# A minibinder on the surface of YxlF

The binder covered a broad patch of YxlF, a putative ABC transporter ATP-binding protein. Target helices supplied exposed leucines, a phenylalanine and several charged side chains, while the neighbouring strands and loops offered tyrosines and backbone groups available for hydrogen bonding. All structures and outcomes here were computed predictions, and none was measured in an experiment.

Target sequence: MGEETVIATRDLTKNYNGQVAVNRLNLQVREGEIFGFLGPNGAGKTTTMLMLLGLSEPTSGEATVCGFHPNREPLQVKKIVGYLPENVGFYDDLTALQNLQFISRLNNIPDEKSLPRIRELIRMVDLAGEEKKRVGHYSRGMRQRLGIAEVLVKNPRIVFLDEPTLGLDPDGTKAMLEIIRRLSAEQKITVFFSSHLLDQVQRISSRIGIMIKGNLVAEGRIDDLAREKLGVGQECYSLEELYMKYFKEGQA

Starting binder, 68 residues: MIEQLEKLVKETGKYAKKGDFKKRHKELPEGFEKIWKENPGDFTPEVLKSLSPKVMKALIIVVNVSTD

Predicted structure:
């Protein structure tokens, strides 16, 4: 298998009117991996995603997504990325199939090609039993899962998921994390997801980045970070302890 | 910027009522880009969180729909 880097940043910086939201970020994400971007709210996670999507222009530094520059080559990036924001929007008076069909038509995919795919996506995100219900009556968890399906309509190579489990109950969180895991394991999609919840990041990511006050204070495999910071094997550490050590350093 | 985005979404929504989805598809991204460039304060996480459901859907369309 190729271990190609598909997201790379070099001193990527975003300054909002004198406030540095992202400070000289150097990050690499490999094809097919699930990269967990961990940190408190306001740490720069969403700002980083916005720059990688071409929605926010960096103050300085560079980013590439599958070799394309998000701001100079936005159409090339849009063909290969999908984005699930923290809060999703749908046509609430339409069904799941109708919402996905609308997006497929906007992507110029003929119905005869798209309808089998749409039904597969609905099953994949565990919405097959809810097909006749209008999306306005969906729970938050159902809306988030439909959001994943919507992102996948165009067969992206990379998906950016911004707090995908926020506000979900335990069953909804478990379902969402399993869907995300399968995106990489079964579909070979690269996943870049943000979370402020350590437990969730550990469950589905083997590599993480920890963002504190705009600074990437750690990047790598969770086990390697634990060994370097705590000096012990995996069984002798808690992920919370590891995070708190980096959190204190980022505060200073 | 939010008020401009809401106006754009409302104006382009009229095309969907008329069944002119191709025109909506073209003008919505172009309008977003224009509003973006005219507002140097930039698109922030705070702006993103304050968008109405209709404007958020339009943004999702702009980001997630690829055109040839």

The binder's helix 4 and the tail after it made most of the contacts, with further support from helix 2 and from the loop leading into helix 3. Each step mutated the parent, meaning the best design up to that point, and was judged against it. Mutations were carried forward only when they produced a new parent.

## Helices 2 and 4

Step 1 was P29Y, in helix 2, where the proline had no consistent contact with the target. The modelled interface improved, and this variant became the parent. The tyrosine lay against target L75, although binder P45 and I61 lost some packing elsewhere. The ring probably helped by reaching a hydrophobic surface that proline could not, and removing a proline may also have suited the helix.

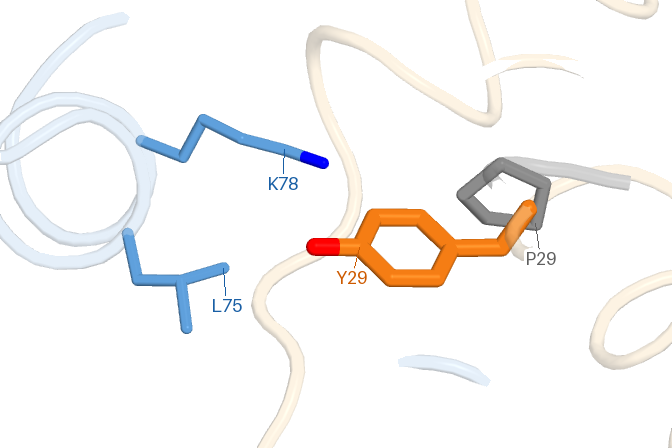
P29Y beside target L75 and K78, with the old side chain in gray, the new one in orange and target residues in blue. These views use one predicted model apiece and draw its polar contacts as dashes; a bond that most other predictions lack is treated as absent in the text.

Step 2, I60Q, changed a helix 4 isoleucine that rested on target P85 and V88. The variant was superior by the score and was carried forward. Glutamine kept that packing, extended it to target G89, and formed hydrogen bonds to the G89 backbone and to target E150. Elsewhere, binder Y29 reached target K78, and binder P45 recovered its lost contacts. The site seemed to reward a side chain that could pack with its stem while satisfying polar groups with its tip.

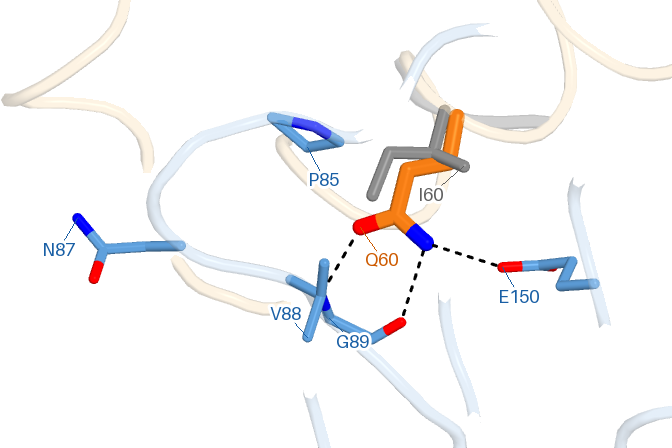
I60Q among target P85, V88, G89 and E150.

In step 3, V63Q replaced a helix 4 valine that sat against target L55 and Y83 and hydrogen-bonded through its backbone to target K154. The modelled interface was essentially unchanged, so valine stayed. Glutamine reproduced the same contacts, and its amide found no partner, which may be why it added nothing.

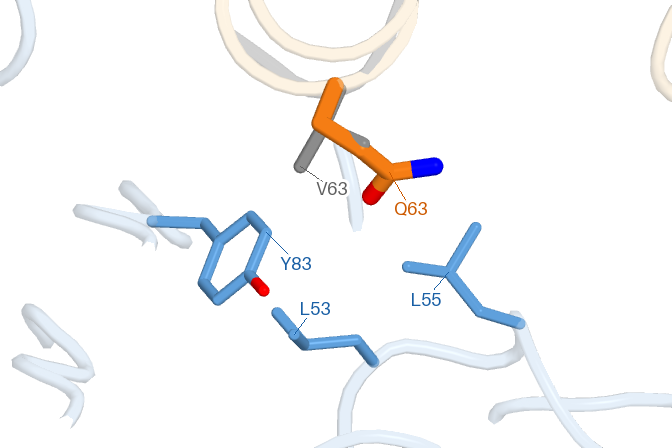
V63Q next to target L53, L55 and Y83.

Step 4, Y29F, removed the hydroxyl from the ring lying on target L75 and K78. The variant scored about level with the parent, which kept its tyrosine. Phenylalanine covered the same residues, suggesting that the hydroxyl contributed little at this position.

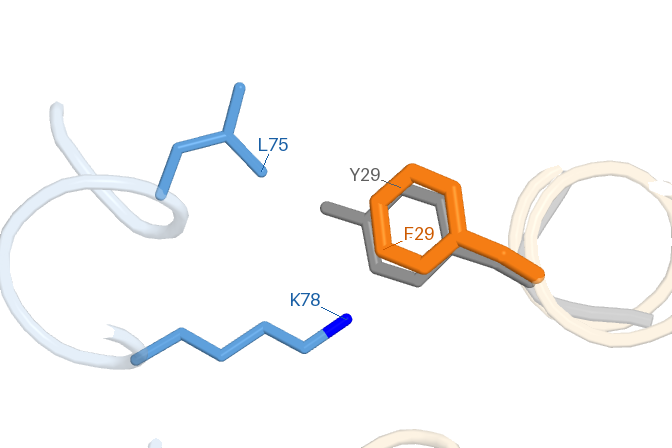
Y29F against target L75 and K78.

## The surfaces around target P85, L50 and F102

Step 5 was M56W, at a helix 4 methionine in contact with target P85. The modelled interface deteriorated sharply, and the mutation was dropped. Tryptophan touched both P85 and N87 of the target, and binder L48 gained contact with target L50, but binder P45 and V65 lost target T47 and I103, respectively. Changes so far apart hinted that the rigid indole had shifted the seating of the whole binder.

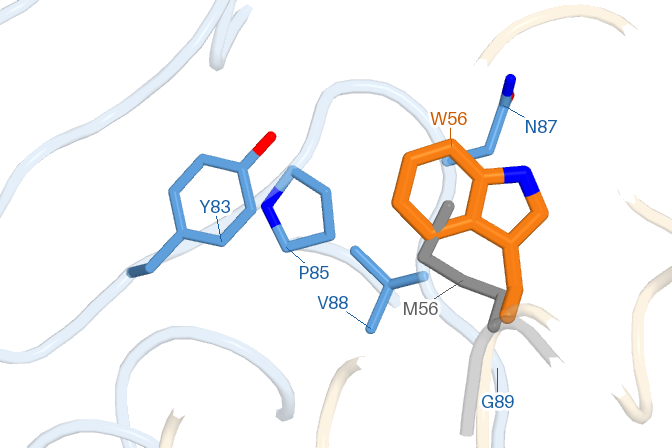
M56W near target Y83, P85, N87 and V88.

Step 6, L48W, enlarged a helix 3 leucine that only grazed target T46, L50, Y83 and D162. The result was inferior by the score and was not kept. Tryptophan packed against target L50, L55 and Y83 and formed a hydrogen bond to that tyrosine. Meanwhile, binder P45, L59 and V65 came away from target L50, L55 and I103, respectively. The ring apparently won its contacts by displacing residues that already served this surface.

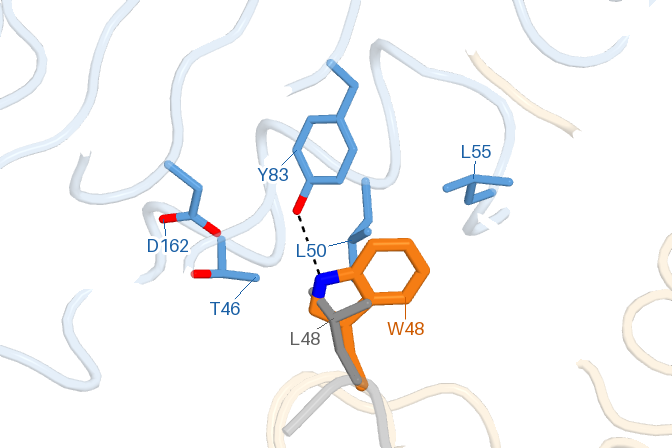
L48W among target L50, L55 and Y83.

In step 7, F21L exchanged the helix 2 phenylalanine that leaned on target F102. The score hardly moved, and the parent stood. Leucine contacted target F102, R105 and L106, so an aliphatic side chain seemed able to stand in for the aromatic one.

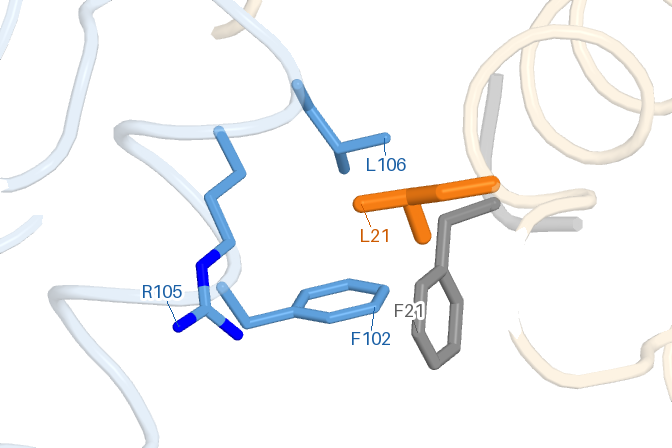
F21L facing target F102, R105 and L106.

Step 8 was the pair P45L/Q60R. The helix 3 proline had nestled among target Y16, T46, T47 and L50, while the glutamine had packed along the target's P85 loop and hydrogen-bonded to its G89 and E150. The variant was far inferior by the score and was discarded. The binder could no longer be placed reliably, leaving no new contacts to interpret. Leucine may have fitted the proline's site poorly, or arginine may have been too long for the glutamine's hydrogen bonds, but neither mutation was tested alone.

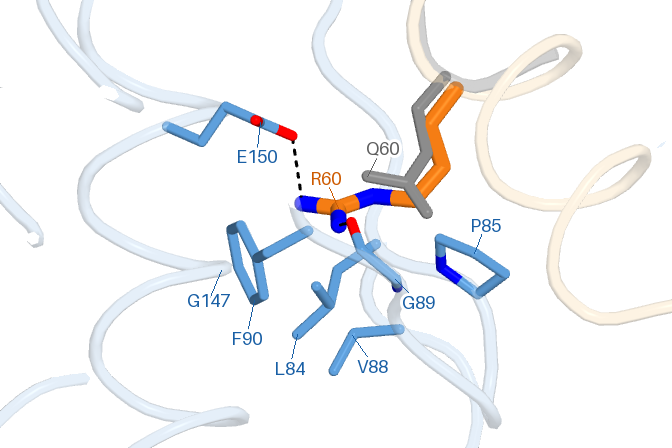
Q60R with target P85, V88, G89, F90 and E150.

## Helix 4 and the tail

Step 9, V62E, put an acid near the end of helix 4, where valine's contact was a backbone hydrogen bond to target K78. The modelled interface deteriorated, and valine was retained. Glutamate kept the backbone bond and added a salt bridge to the same lysine, but binder Y29 no longer packed against it. An exposed ion pair often gains little over hydration, and this one may have drawn the lysine away from the ring.

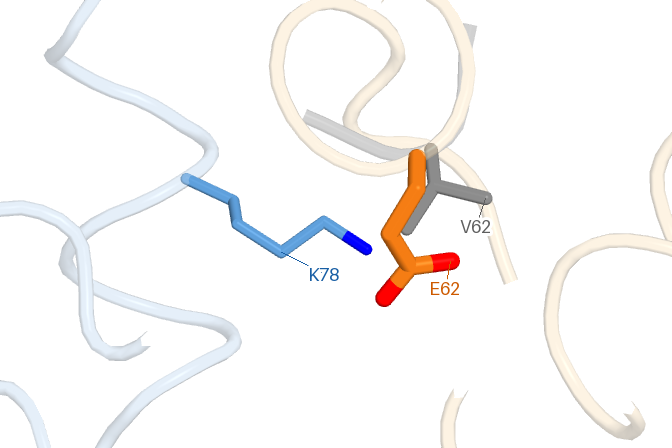
V62E beside target K78.

Step 10 was V65Y, in the tail, where valine lay against target I103 and L106 and made a backbone hydrogen bond to target K78. This variant proved inferior by the score and was set aside. Tyrosine reached target I103, N107, E150 and K154 and hydrogen-bonded to the E150 backbone. However, binder V63 lost its bond to target K154, and binder S66 and T67 lost their packing against target K79 and N107. The larger ring probably pushed the adjoining chain out of position.

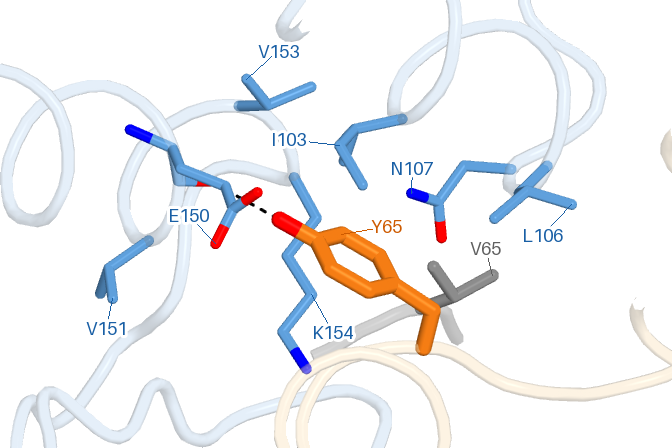
V65Y among target I103, L106, N107, E150 and K154.

In step 11, V62D placed a shorter acid at the valine whose backbone bonded to target K78. The modelled interface deteriorated, leaving the parent in place. Like glutamate, aspartate kept that bond and formed a salt bridge while binder Y29 lost contact with the lysine. Binder V65 also lost its backbone bond to it. Together, the two acids suggested that pairing with this charge competed with more useful interactions.

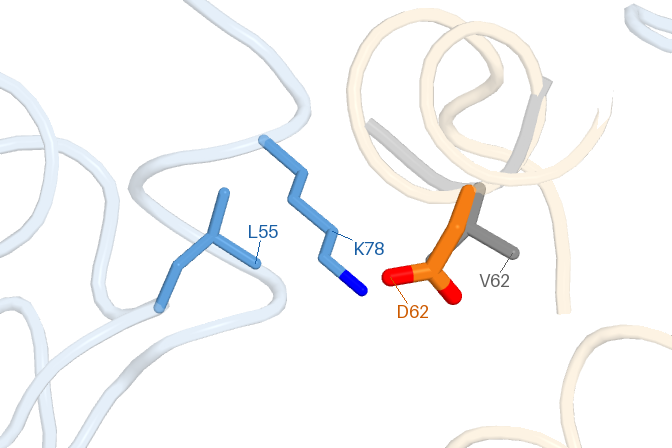
V62D near target L55 and K78.

Step 12, P53T/N64Q, altered both ends of helix 4. The proline had only brushed target G89, whereas the asparagine hydrogen-bonded to the backbone of target Y83 and, through its own backbone, to target K154. By the score the pair was inferior, and neither mutation was kept. Threonine remained peripheral, and glutamine preserved both bonds and added packing against target V151. Farther away, binder Y29 lost target L75, and binder P45 lost target T47 and L50. The longer amide might have displaced the binder, though its effect could not be separated from the threonine's.

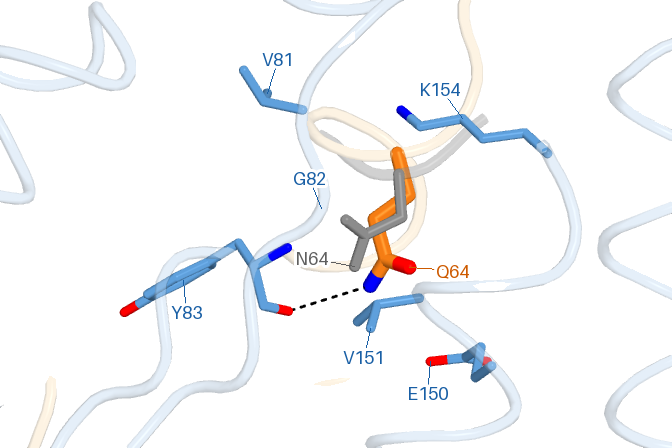
N64Q with target Y83, V151 and K154.

Step 13 was S66W, at a tail serine that touched target K79 and hydrogen-bonded to target N107 through both backbone and side chain. The modelled interface held about steady, and serine remained. Tryptophan gave up the side-chain bond, kept the other contacts and gained packing against target L75, which looked like an even trade.

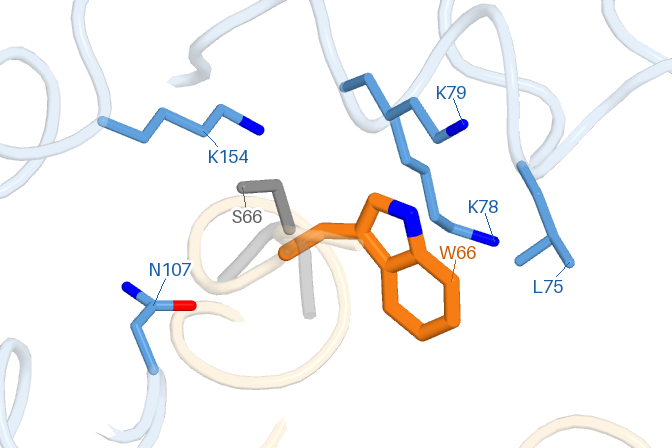
S66W beside target L75, K79 and N107.

## The loop before helix 3

Step 14, P40H, changed a loop proline that made no lasting contact with the target. The variant was comparable to the parent by the score and was not adopted. Histidine found no stable partner either, consistent with a side chain that faced solvent.

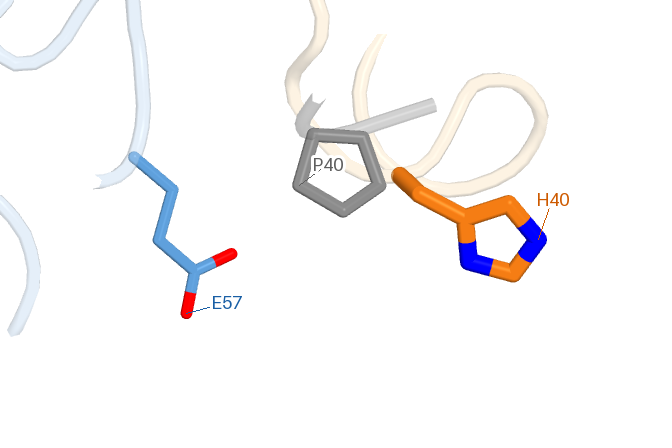
P40H with target E57.

Step 15 was G41N, at the adjacent glycine, which only skimmed target K14 and Y16. The modelled interface improved greatly, giving a new parent. Asparagine packed against target Y16 and N17, although binder P45, L59 and T67 each lost some packing. The likely benefit was a compact polar side chain engaging an edge of the site that glycine had left almost unused.

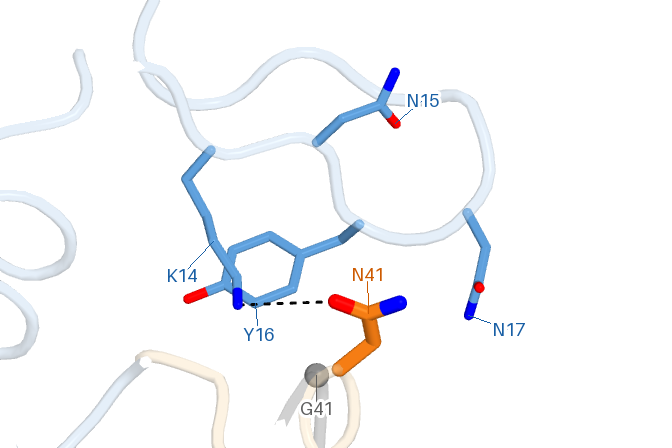
G41N against target K14, N15, Y16 and N17.

## The helical faces and the C-terminus

Step 16 was R24F/D68P. In the parent, the helix 2 arginine made only marginal contact with target Y91, as did the terminal aspartate with target N108. The variant was superior by the score, and both mutations were carried forward. Phenylalanine settled on target F102 and L106, and proline on target L75. Binder A16 also reached target F102, and binder F21 spread onto target R105 and L106. Against this, binder K22 lost a hydrogen bond to target N108, and binder K57 lost contact with target F90. Exchanging loosely engaged charges for nonpolar packing plausibly explained the gain, but neither mutation could be credited alone.

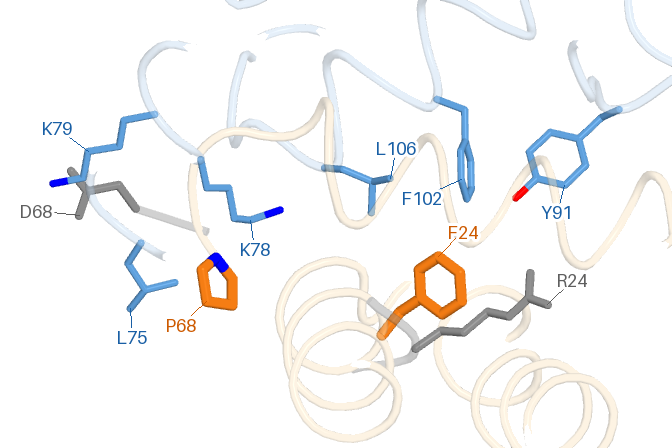
R24F/D68P with target L75, K79, Y91, F102 and L106.

Step 17, F24Y/T67Y, added a hydroxyl to the ring on target F102 and L106 and replaced a tail threonine at the fringe of target K78, K79 and L106. There was no appreciable change in the modelled interface, so the parent stood. Binder Y24 kept the phenylalanine's contacts, and binder Y67 lay against target L75 and K78. The contacts did not explain why the extra packing brought no gain.

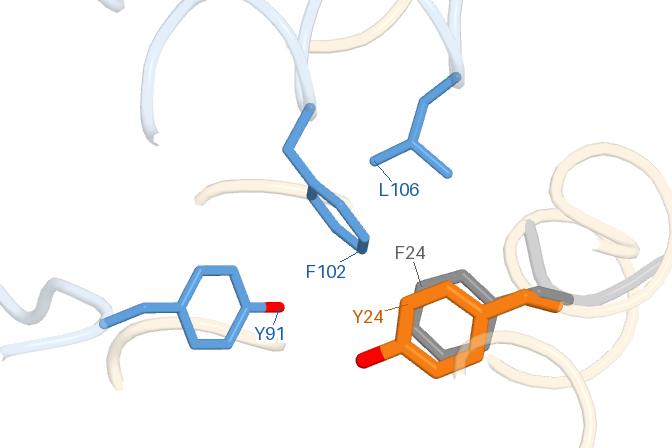
F24Y near target Y91, F102 and L106.

In step 18, M56I substituted a branched side chain for the methionine on target P85. The two designs were about equal by the score, and methionine stayed. Isoleucine packed against target V88 instead. Set beside M56W, this suggested that the position accepted a medium-sized hydrophobic residue but had little room for more bulk.

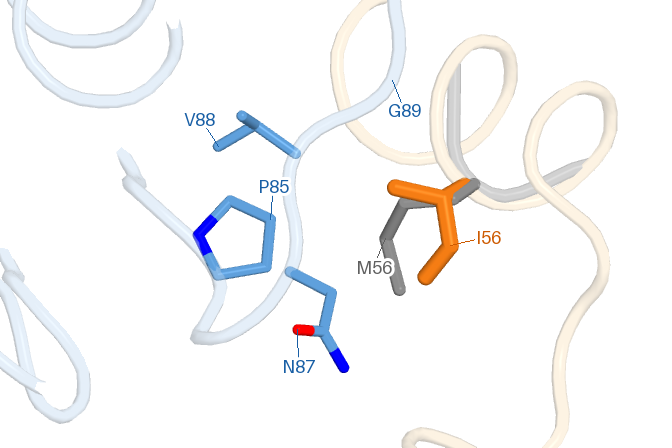
M56I beside target P85, N87, V88 and G89.

## The whole interface

The best design overall came from step 16 and carried R24F/P29Y/G41N/I60Q/D68P. It was far superior to the starting design by the score, and its interface was predicted with confidence.

Final binder: MIEQLEKLVKETGKYAKKGDFKKFHKELYEGFEKIWKENPNDFTPEVLKSLSPKVMKALQIVVNVSTP

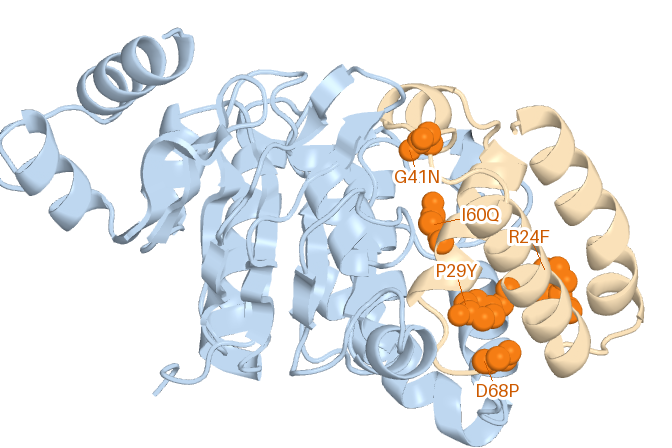
The final complex, with the target in pale blue, the binder in pale orange and the side chains that differ from the start as orange spheres.

The predictions favored a closely seated helix 4 with mixed polar and nonpolar contacts. Glutamine suited binder position 60, where it hydrogen-bonded to target G89 and E150, while binder K57 paired with E150 and binder N64 held the backbone of target Y83. Around these, the preferred binder side chains were modest in size: methionine or isoleucine at 56, leucine at 48, and valine at 62 and 65. Position 63 took valine or glutamine about equally well.

Toward the edges, the predictions favored an aromatic ring at binder position 29, over target L75 and K78, and asparagine at 41, which in the final model packed against target Y16 and hydrogen-bonded to target N17. The highest-ranked designs also covered target F102 and L106 with hydrophobic side chains at binder positions 21 and 24, and had prolines at 45 and 68.

The changes to avoid were large aromatics at binder positions 48, 56 and 65, acids at 62, and the pairs P45L/Q60R and P53T/N64Q. Several of these added a hydrogen bond or salt bridge and still ranked lower, so on this surface the predicted value of a new contact appeared to depend on what it displaced.